# Side-chain replacements in a nanobody against a Pcc1-like subunit

The target was a Pcc1-like subunit of the KEOPS complex from Methanomicrobiales. Its binding site consisted of a strand near the N-terminus and the face of a neighbouring helix. All structures and binding effects described here were computed, and none was measured.

Target sequence: MSLISGKITTYHRNAECVAKAIASDNLKSMQTNSKGNTVITEIKGNKLRSIIASVDDYLMNLSISEDVCSYISEK

Starting nanobody (VHH), 126 residues: DVQLVESGGGLVQAGGSLRVSCAASGRLSSNWVMGWFRQAPGKEREFVAAILLGIDVTYYADSVKGRFTISRDSAKNTVYLQMNSLKPEDTAVYYCAAFPGGRAAALYDSEDDYYWGQGTQVTVSS

This is the structural model for those sequences.
């Protein structure tokens, strides 16, 4: 029974907006923070394939959040 | 088909560092994961670290987090594992693997479907 950590680092023009939008959808095993133009998310678990699948779900949600945050920023 | 070739293994003293490399030939999709597993004598193979091709997603077993760093060189189709603060417990054959990422990863719980390298021996002496 080993613990595995995944780390996702992405860059966004409005990282704070993106981090706040995604945080409400995150699983309890995920923690998302922003710093500057960077969003960093860590996920923990004990099955690699399950963590990889969860990261894929996160990336889909992140893409949606980025679209929303970019649209709001435009005139 | 994909072929994986490891290099860079060897003998190193405890506390030392070593970098192993895995070069991939053939076609790998950007939604695939490349990474490292290891097997010590008499033990089951265990996950070490992996990286998603295409973006900065890294995965580490807790036993190596903070000491090992996985990285890639997209120009050379090569993945590196920088191993620092090595311990005798890190002694193993290190195998490179490549496998699908994404949602499908959770549906395929058999490592037999991965592409595997031949392995490279890392020995950490006390």
């Amino acid at each position: 029974m080993s613990l595995i950590s995944g780390k996702i680092t992405t860059y966004h023009r409005n990282a704070e907006c993106v981090a706040k939008a995604i945080a409400s959808d995150n699983l309890k095993s995920m923690q998302t923070n922003s710093k500057g133009n960077t969003v960093i998310t860590e996920i923990k678990g004990n099955k690699l394939r399950s963590i990889i699948a969860s990261v894929d779900d996160y990336l889909m949600n992140l893409s949606i959040s980025e679209d929303v945050c970019s649209y709001i920023s435009e005139k | 088909d994909v072929q994986l070739v490891e290099s860079g293994g060897g003998l190193v003293q405890a506390g030392g560092s070593l970098r192993v490399s895995c070069a991939a030939s053939g076609r790998l999709s950007s939604n695939w994961v490349m990474g490292w597993f290891r097997q010590a004598p008499g033990k089951e193979r265990e996950f070490v670290a992996a990286i998603l091709l295409g973006i900065d997603v890294t995965y580490y077993a807790d036993s190596v987090k903070g000491r090992f760093t996985i990285s890639r060189d997209s120009a050379k189709n090569t993945v590196y594992l920088q191993m620092n603060s090595l311990k005798p417990e890190d002694t193993a054959v290190y195998y490179c693997a490549a496998f699908p990422g994404g949602r499908a990863a959770a549906l395929y719980d058999s490592e037999d479907d991965y592409y595997w390298g031949q392995g490279t021996q890392v020995t950490v002496s006390s």

Numbering is sequential along each chain and follows no antibody scheme. In the starting model, binder D56, T58, Y60 and D62 made backbone hydrogen bonds with target T9, K7, S5 and L3, respectively. Binder side chains covered the helix at L48, I51, I52, V55 and L59, while CDR3 also reached target R49, D56 and D57. Each trial was made on, and compared with, the best design so far, called the parent.

## Trial 1: V57I and Y108F

V57I with Y108F was predicted to be neutral for binding, and the parent was kept. In CDR2, isoleucine retained the valine's contact with target I8 but traded V55 for L59, staying among hydrophobic neighbours. In CDR3, F108 preserved the hydrogen bond to target R49, which came from the binder's backbone and needed no hydroxyl. Elsewhere, binder Y59 gained contact with target G6, while hydrogen bonds to target S5 and D56 were lost.

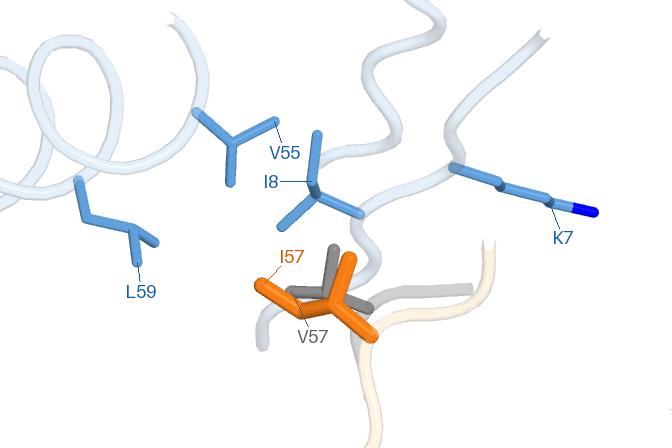
V57I near target K7, I8, V55 and L59, with the old side chain gray, the new one orange and target residues blue. In every panel, a dashed line is a polar contact in that particular model; only those that persist from model to model count as bonds in the text.

## Trial 2: G101S and Y114N

G101S with Y114N was far less favorable for predicted binding. Both positions lay in CDR3, where G101 had grazed target I52 and Y114 had rested against target R49 and hydrogen-bonded to it. The variant could not be placed reliably on the target. A short asparagine might have failed to reach the arginine, but the two replacements could not be judged separately.

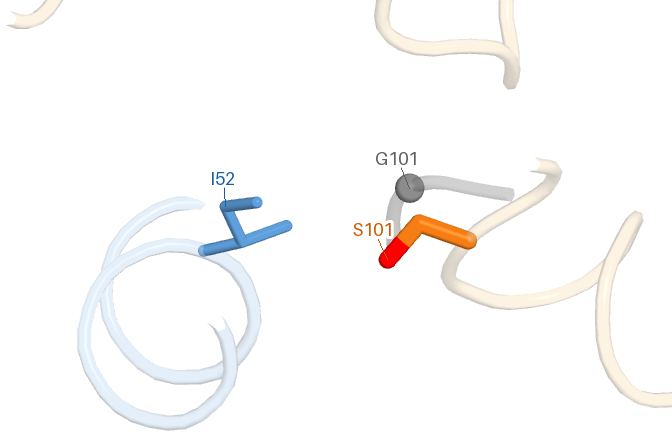
G101S beside target I52, with the variant laid onto the parent's pose.

## Trial 3: D109Y

The modelled interface with D109Y was much worse than the parent's. This CDR3 aspartate had made only marginal contact with target R49, yet with tyrosine no dependable binding mode emerged. So light a contact did not explain the result. The negative charge may have complemented the arginine from a distance, or helped to shape the loop.

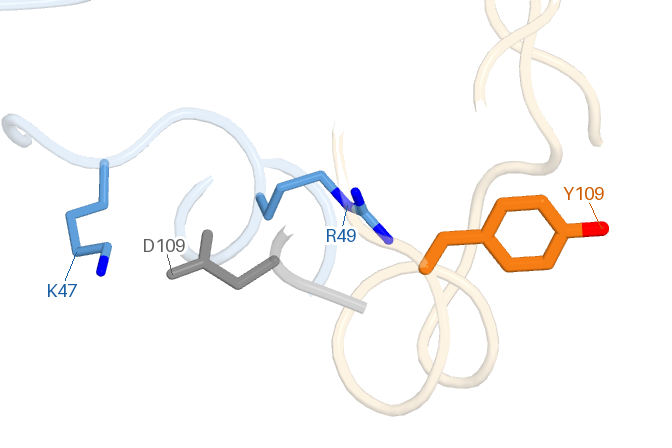
D109Y near target K47 and R49, with the variant superposed on the parent's pose.

## Trial 4: D56G and Y59M

The affinity of the D56G, Y59M variant was estimated to be higher, and it became the parent. In CDR2, methionine kept the tyrosine's contacts with target I51 and I52 but gave up L48, while G56 lost the backbone bond to target T9. Binder V33 now met target I52, and D62 took over from K65 in hydrogen-bonding to target S5.

A flexible methionine may have fitted the hydrophobic helix face better, and removing the aspartate may have eased repulsion from the target's D56 and D57. Neither replacement was tested alone.

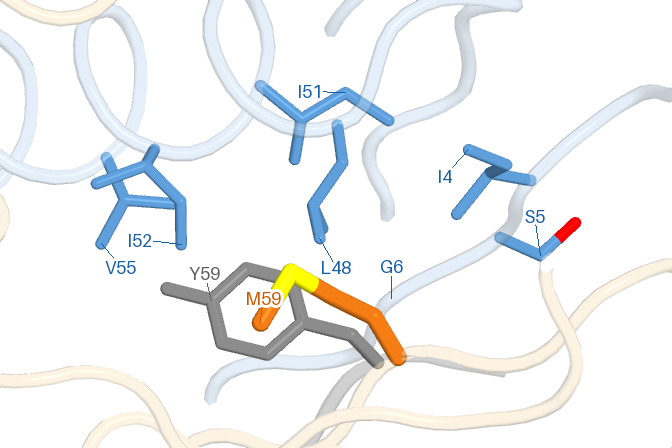
Y59M among target I4, S5, G6, L48, I51, I52 and V55.

## Trial 5: Y108S

Predicted binding after Y108S was about the same, so the parent stayed. Serine kept the backbone hydrogen bond to target R49 and added a side-chain bond to it, without evident benefit. Together with the earlier phenylalanine, this suggested that position 108 contributed mainly through its backbone.

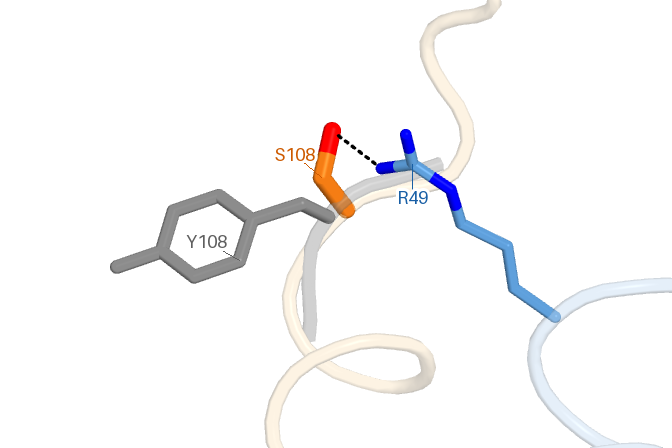
Y108S beside target R49.

## Trial 6: I55F

With I55F, the predicted hold on the target was essentially unchanged, and the replacement was not kept. The CDR2 isoleucine had lain against target L59, and phenylalanine maintained that contact while extending to T10. There seemed to be room for a larger hydrophobic group, but little reward for supplying one.

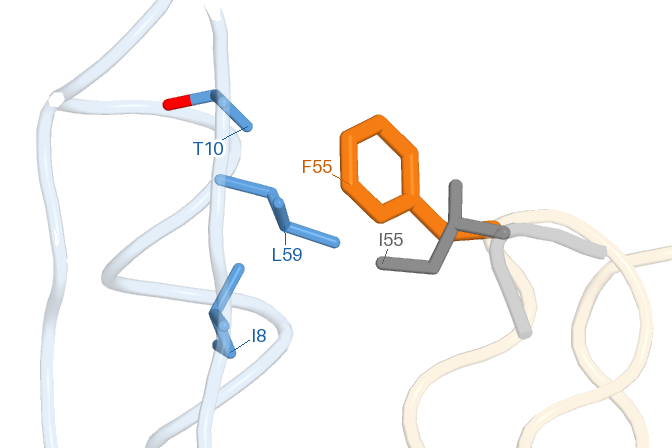
I55F near target I8, T10 and L59.

## Trial 7: I55F and A105Q

I55F with A105Q was also likely to be neutral for binding, and neither was carried forward. F55 again touched target T10 and L59. In CDR3, Q105 lay against target R49 as alanine had and gained a backbone hydrogen bond to it, but binder Y108 lost its own. The arginine appeared simply to have changed partners.

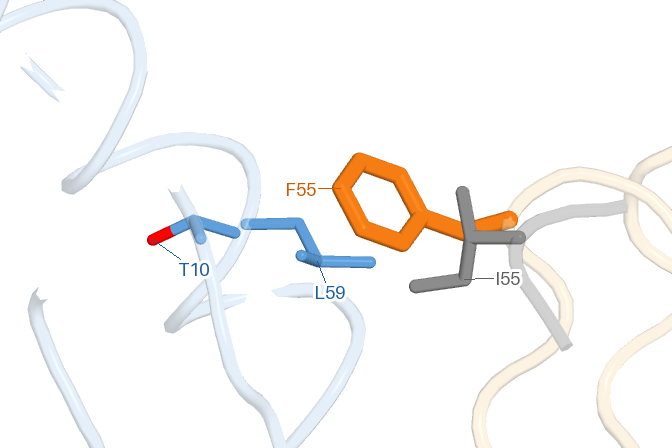
I55F, from the paired variant, beside target T10 and L59.

## Trial 8: G102E

G102E was unfavorable for predicted binding. In the parent, the backbone of this CDR3 glycine hydrogen-bonded to target D56. Glutamate lost that bond and only brushed target A53. Adding a side chain may have disturbed a backbone shape suited to glycine, and an acid was probably a poor neighbour for the target's aspartate.

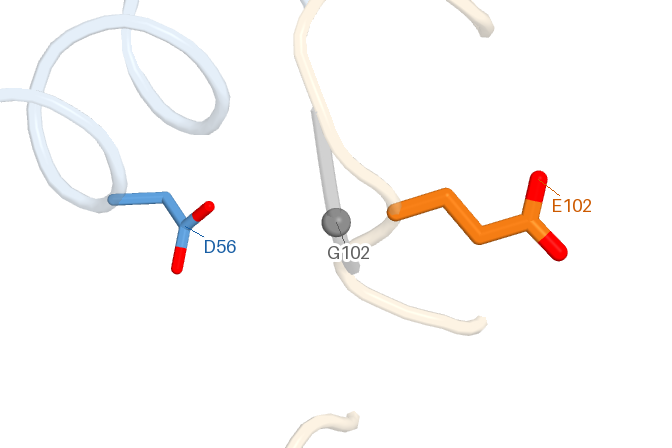
G102E near target D56.

## Trial 9: G101D

The computed interface with G101D was about as good as the parent's, and the parent was retained. Glycine had lightly touched target I52 and D56, whereas aspartate put a like charge close to D56. Binder R103 lost its salt bridge with target D57, and A105 its contact with target R49. The contacts did not explain why this was tolerated, but glycine was apparently not essential at 101.

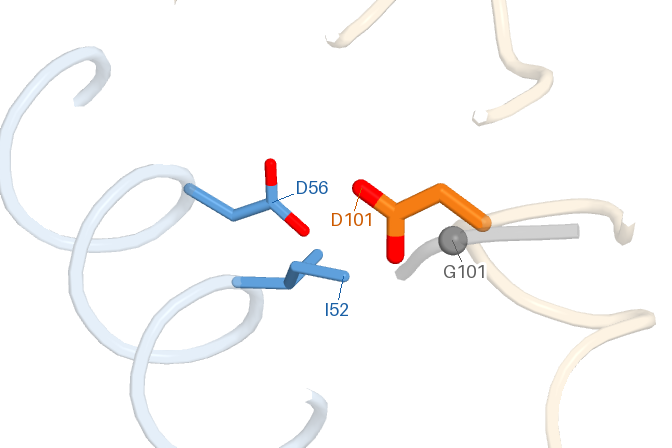
G101D beside target I52 and D56.

## Trial 10: V57Q

The V57Q variant's affinity was estimated to be far lower. Valine had sat against target I8, and with glutamine the binding orientation became uncertain. Since isoleucine had been tolerated in trial 1, the position probably needed a hydrophobic, beta-branched residue. Such residues favor strand geometry, whereas glutamine would have brought a polar amide to a nonpolar surface.

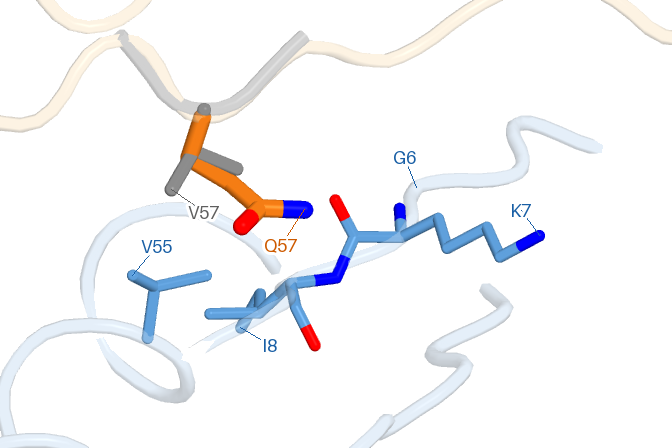
V57Q near target G6, K7, I8 and V55, with the variant placed in the parent's pose.

## Trial 11: F99Y

Modelled binding after F99Y was much weaker. The CDR3 phenylalanine had spanned target L48, R49 and I52, but tyrosine kept only L48. Binder A105 also lost contact with target R49, and a new backbone bond from D109 to that arginine did not compensate. The added hydroxyl was presumably hard to accommodate in this snug, largely nonpolar spot.

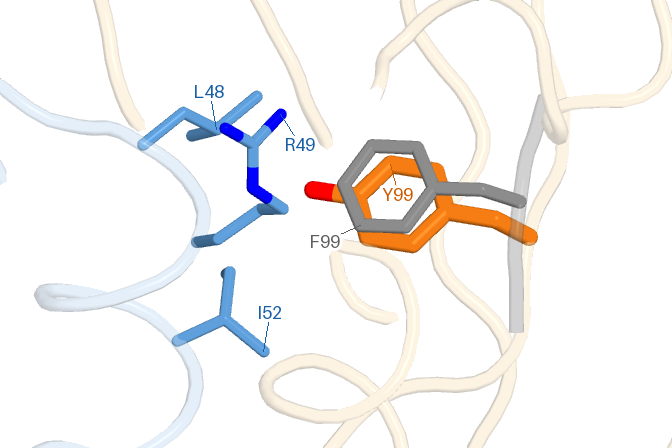
F99Y beside target L48, R49 and I52.

## Trial 12: L52D and F99L

With L52D and F99L, association with the target was expected to weaken sharply. Binder L52, in CDR2, had only skimmed target V55, while F99 had covered target L48, R49 and I52. No convincing complex was obtained. A charge beside the hydrophobic helix face could have been responsible, as could loss of the broad aromatic ring, or both.

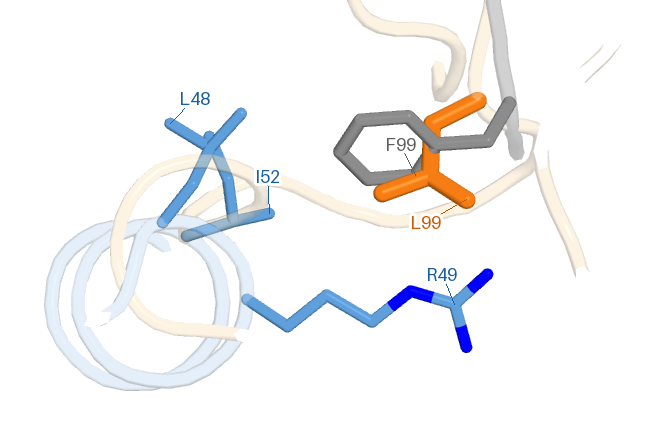
F99L near target L48, R49 and I52, with the variant overlaid on the parent's pose.

## Trial 13: L52N

L52N alone was predicted to be highly detrimental to binding, and again left no reliable orientation. Asparagine is close to leucine in size and uncharged, which pointed to polarity as the problem. The leucine's slight contact with target V55 hardly accounted for the effect, so it may also have supported CDR2 or shielded the interface from water.

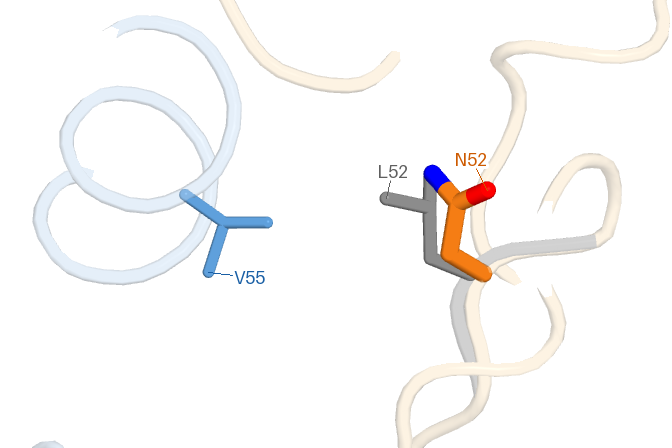
L52N near target V55, with the variant laid onto the parent's pose.

## Trial 14: F99Y and Y114L

F99Y with Y114L was strongly unfavorable for predicted binding. This time Y99 kept target R49 and I52 and hydrogen-bonded to the arginine, but lost L48. L114 gave up the tyrosine's contact with target R49. Binder M59 left target I52, A105 left R49, and K65 exchanged packing against S5 for a hydrogen bond.

F99Y had been very costly alone, so the share of Y114L was unclear. In neither model did tyrosine reproduce the phenylalanine's full coverage of the helix.

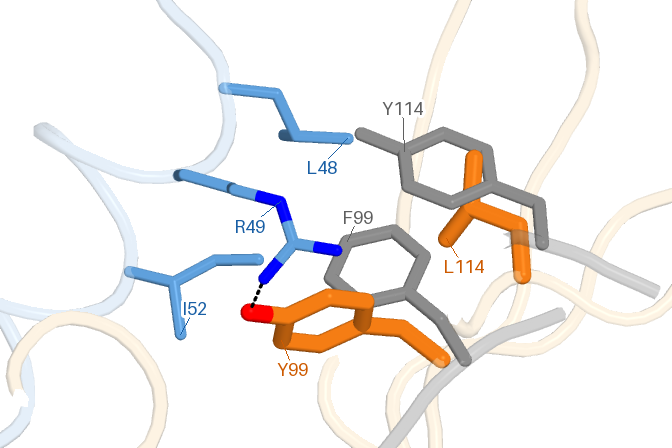
F99Y and Y114L around target L48, R49 and I52.

## Trial 15: L52R and G101R

The predicted interface with L52R and G101R was far poorer than the parent's. Leucine had lightly touched target V55, and glycine target I52 and D56, but the variant had no well-defined placement. An arginine might have paired with target D56, yet no benefit appeared. The result fitted a need for a nonpolar residue at binder position 52, although G101R could have contributed.

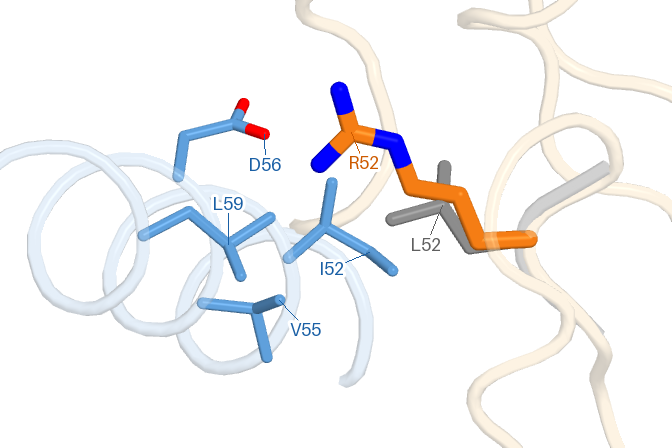
L52R near target I52, V55, D56 and L59, with the variant superposed on the parent's pose.

## Trial 16: V33Y

The V33Y variant's affinity was estimated to be higher, and it became the parent. Like valine, the CDR1 tyrosine lay against target I52, and its larger ring may have covered that side chain more fully. Binder G56 regained the backbone bond with target T9. The improvement came even though binder R103 lost its salt bridge with target D57, and A105 and Y114 no longer rested against target R49.

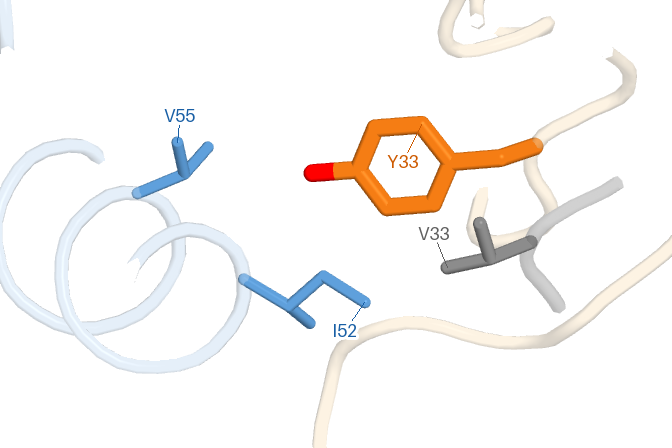
V33Y beside target I52 and V55.

## Trial 17: S110A and Y114F

Predicted binding after S110A with Y114F was weaker, so both were dropped. In the parent's CDR3, S110 had grazed target R49, and Y114 target L48 and R49. Neither new residue kept a steady contact. Each replacement removed a hydroxyl, so weak polar interactions near the arginine may have mattered, though the loss could not be assigned to either one.

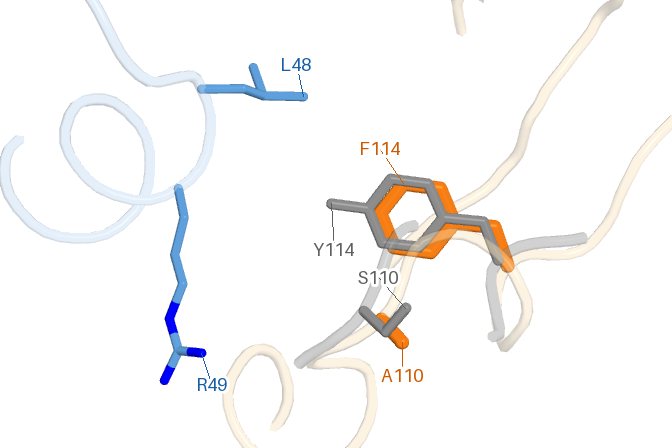
Y114F and S110A near target L48 and R49.

## The final design

The best design carried V33Y, D56G and Y59M. It was predicted to bind far better than the starting nanobody, with moderate confidence in the modelled interface.

Final sequence: DVQLVESGGGLVQAGGSLRVSCAASGRLSSNWYMGWFRQAPGKEREFVAAILLGIGVTMYADSVKGRFTISRDSAKNTVYLQMNSLKPEDTAVYYCAAFPGGRAAALYDSEDDYYWGQGTQVTVSS

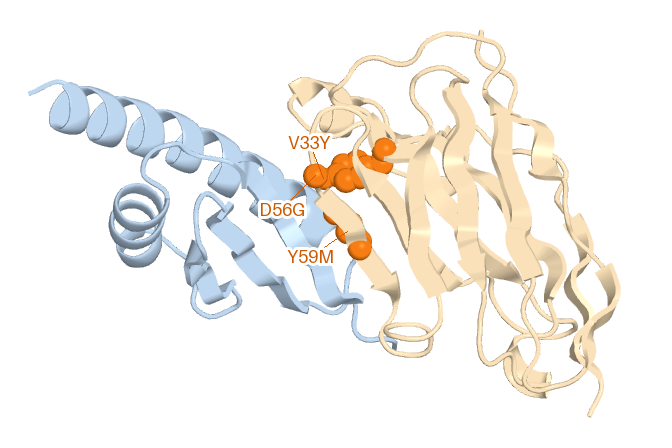
The final complex, with the target pale blue, the binder pale orange and side chains that differ from the start as orange spheres.

## What this target wants from a binder

The predictions favored backbone pairing along the target's N-terminal strand, through binder G56, T58, Y60 and D62, with hydrophobic cover for the adjacent helix. Target I52 was central, contacted by binder Y33, M59 and F99. Tyrosine was preferred to valine at 33, and phenylalanine to tyrosine at 99, while M59 was favored in combination with G56. Binder F47 covered target I4 and L48, position 57 suited valine or isoleucine against target I8, and position 55 accepted isoleucine or phenylalanine against target L59.

Around target D56 and R49, the models favored backbone hydrogen bonds from binder G102 and position 108, where the side chain mattered little. An extra bond to R49 brought no evident gain, and the salt bridge to target D57 appeared dispensable.

The predictions argued against polar or charged residues at binder 52, glutamine at 57, tyrosine at 99 or 109, and glutamate at 102. They also supported keeping Y114, although it was only ever replaced alongside another residue. Binder L52 and D109 made little contact yet were very costly to replace, so a light touch did not mark a position as free to change.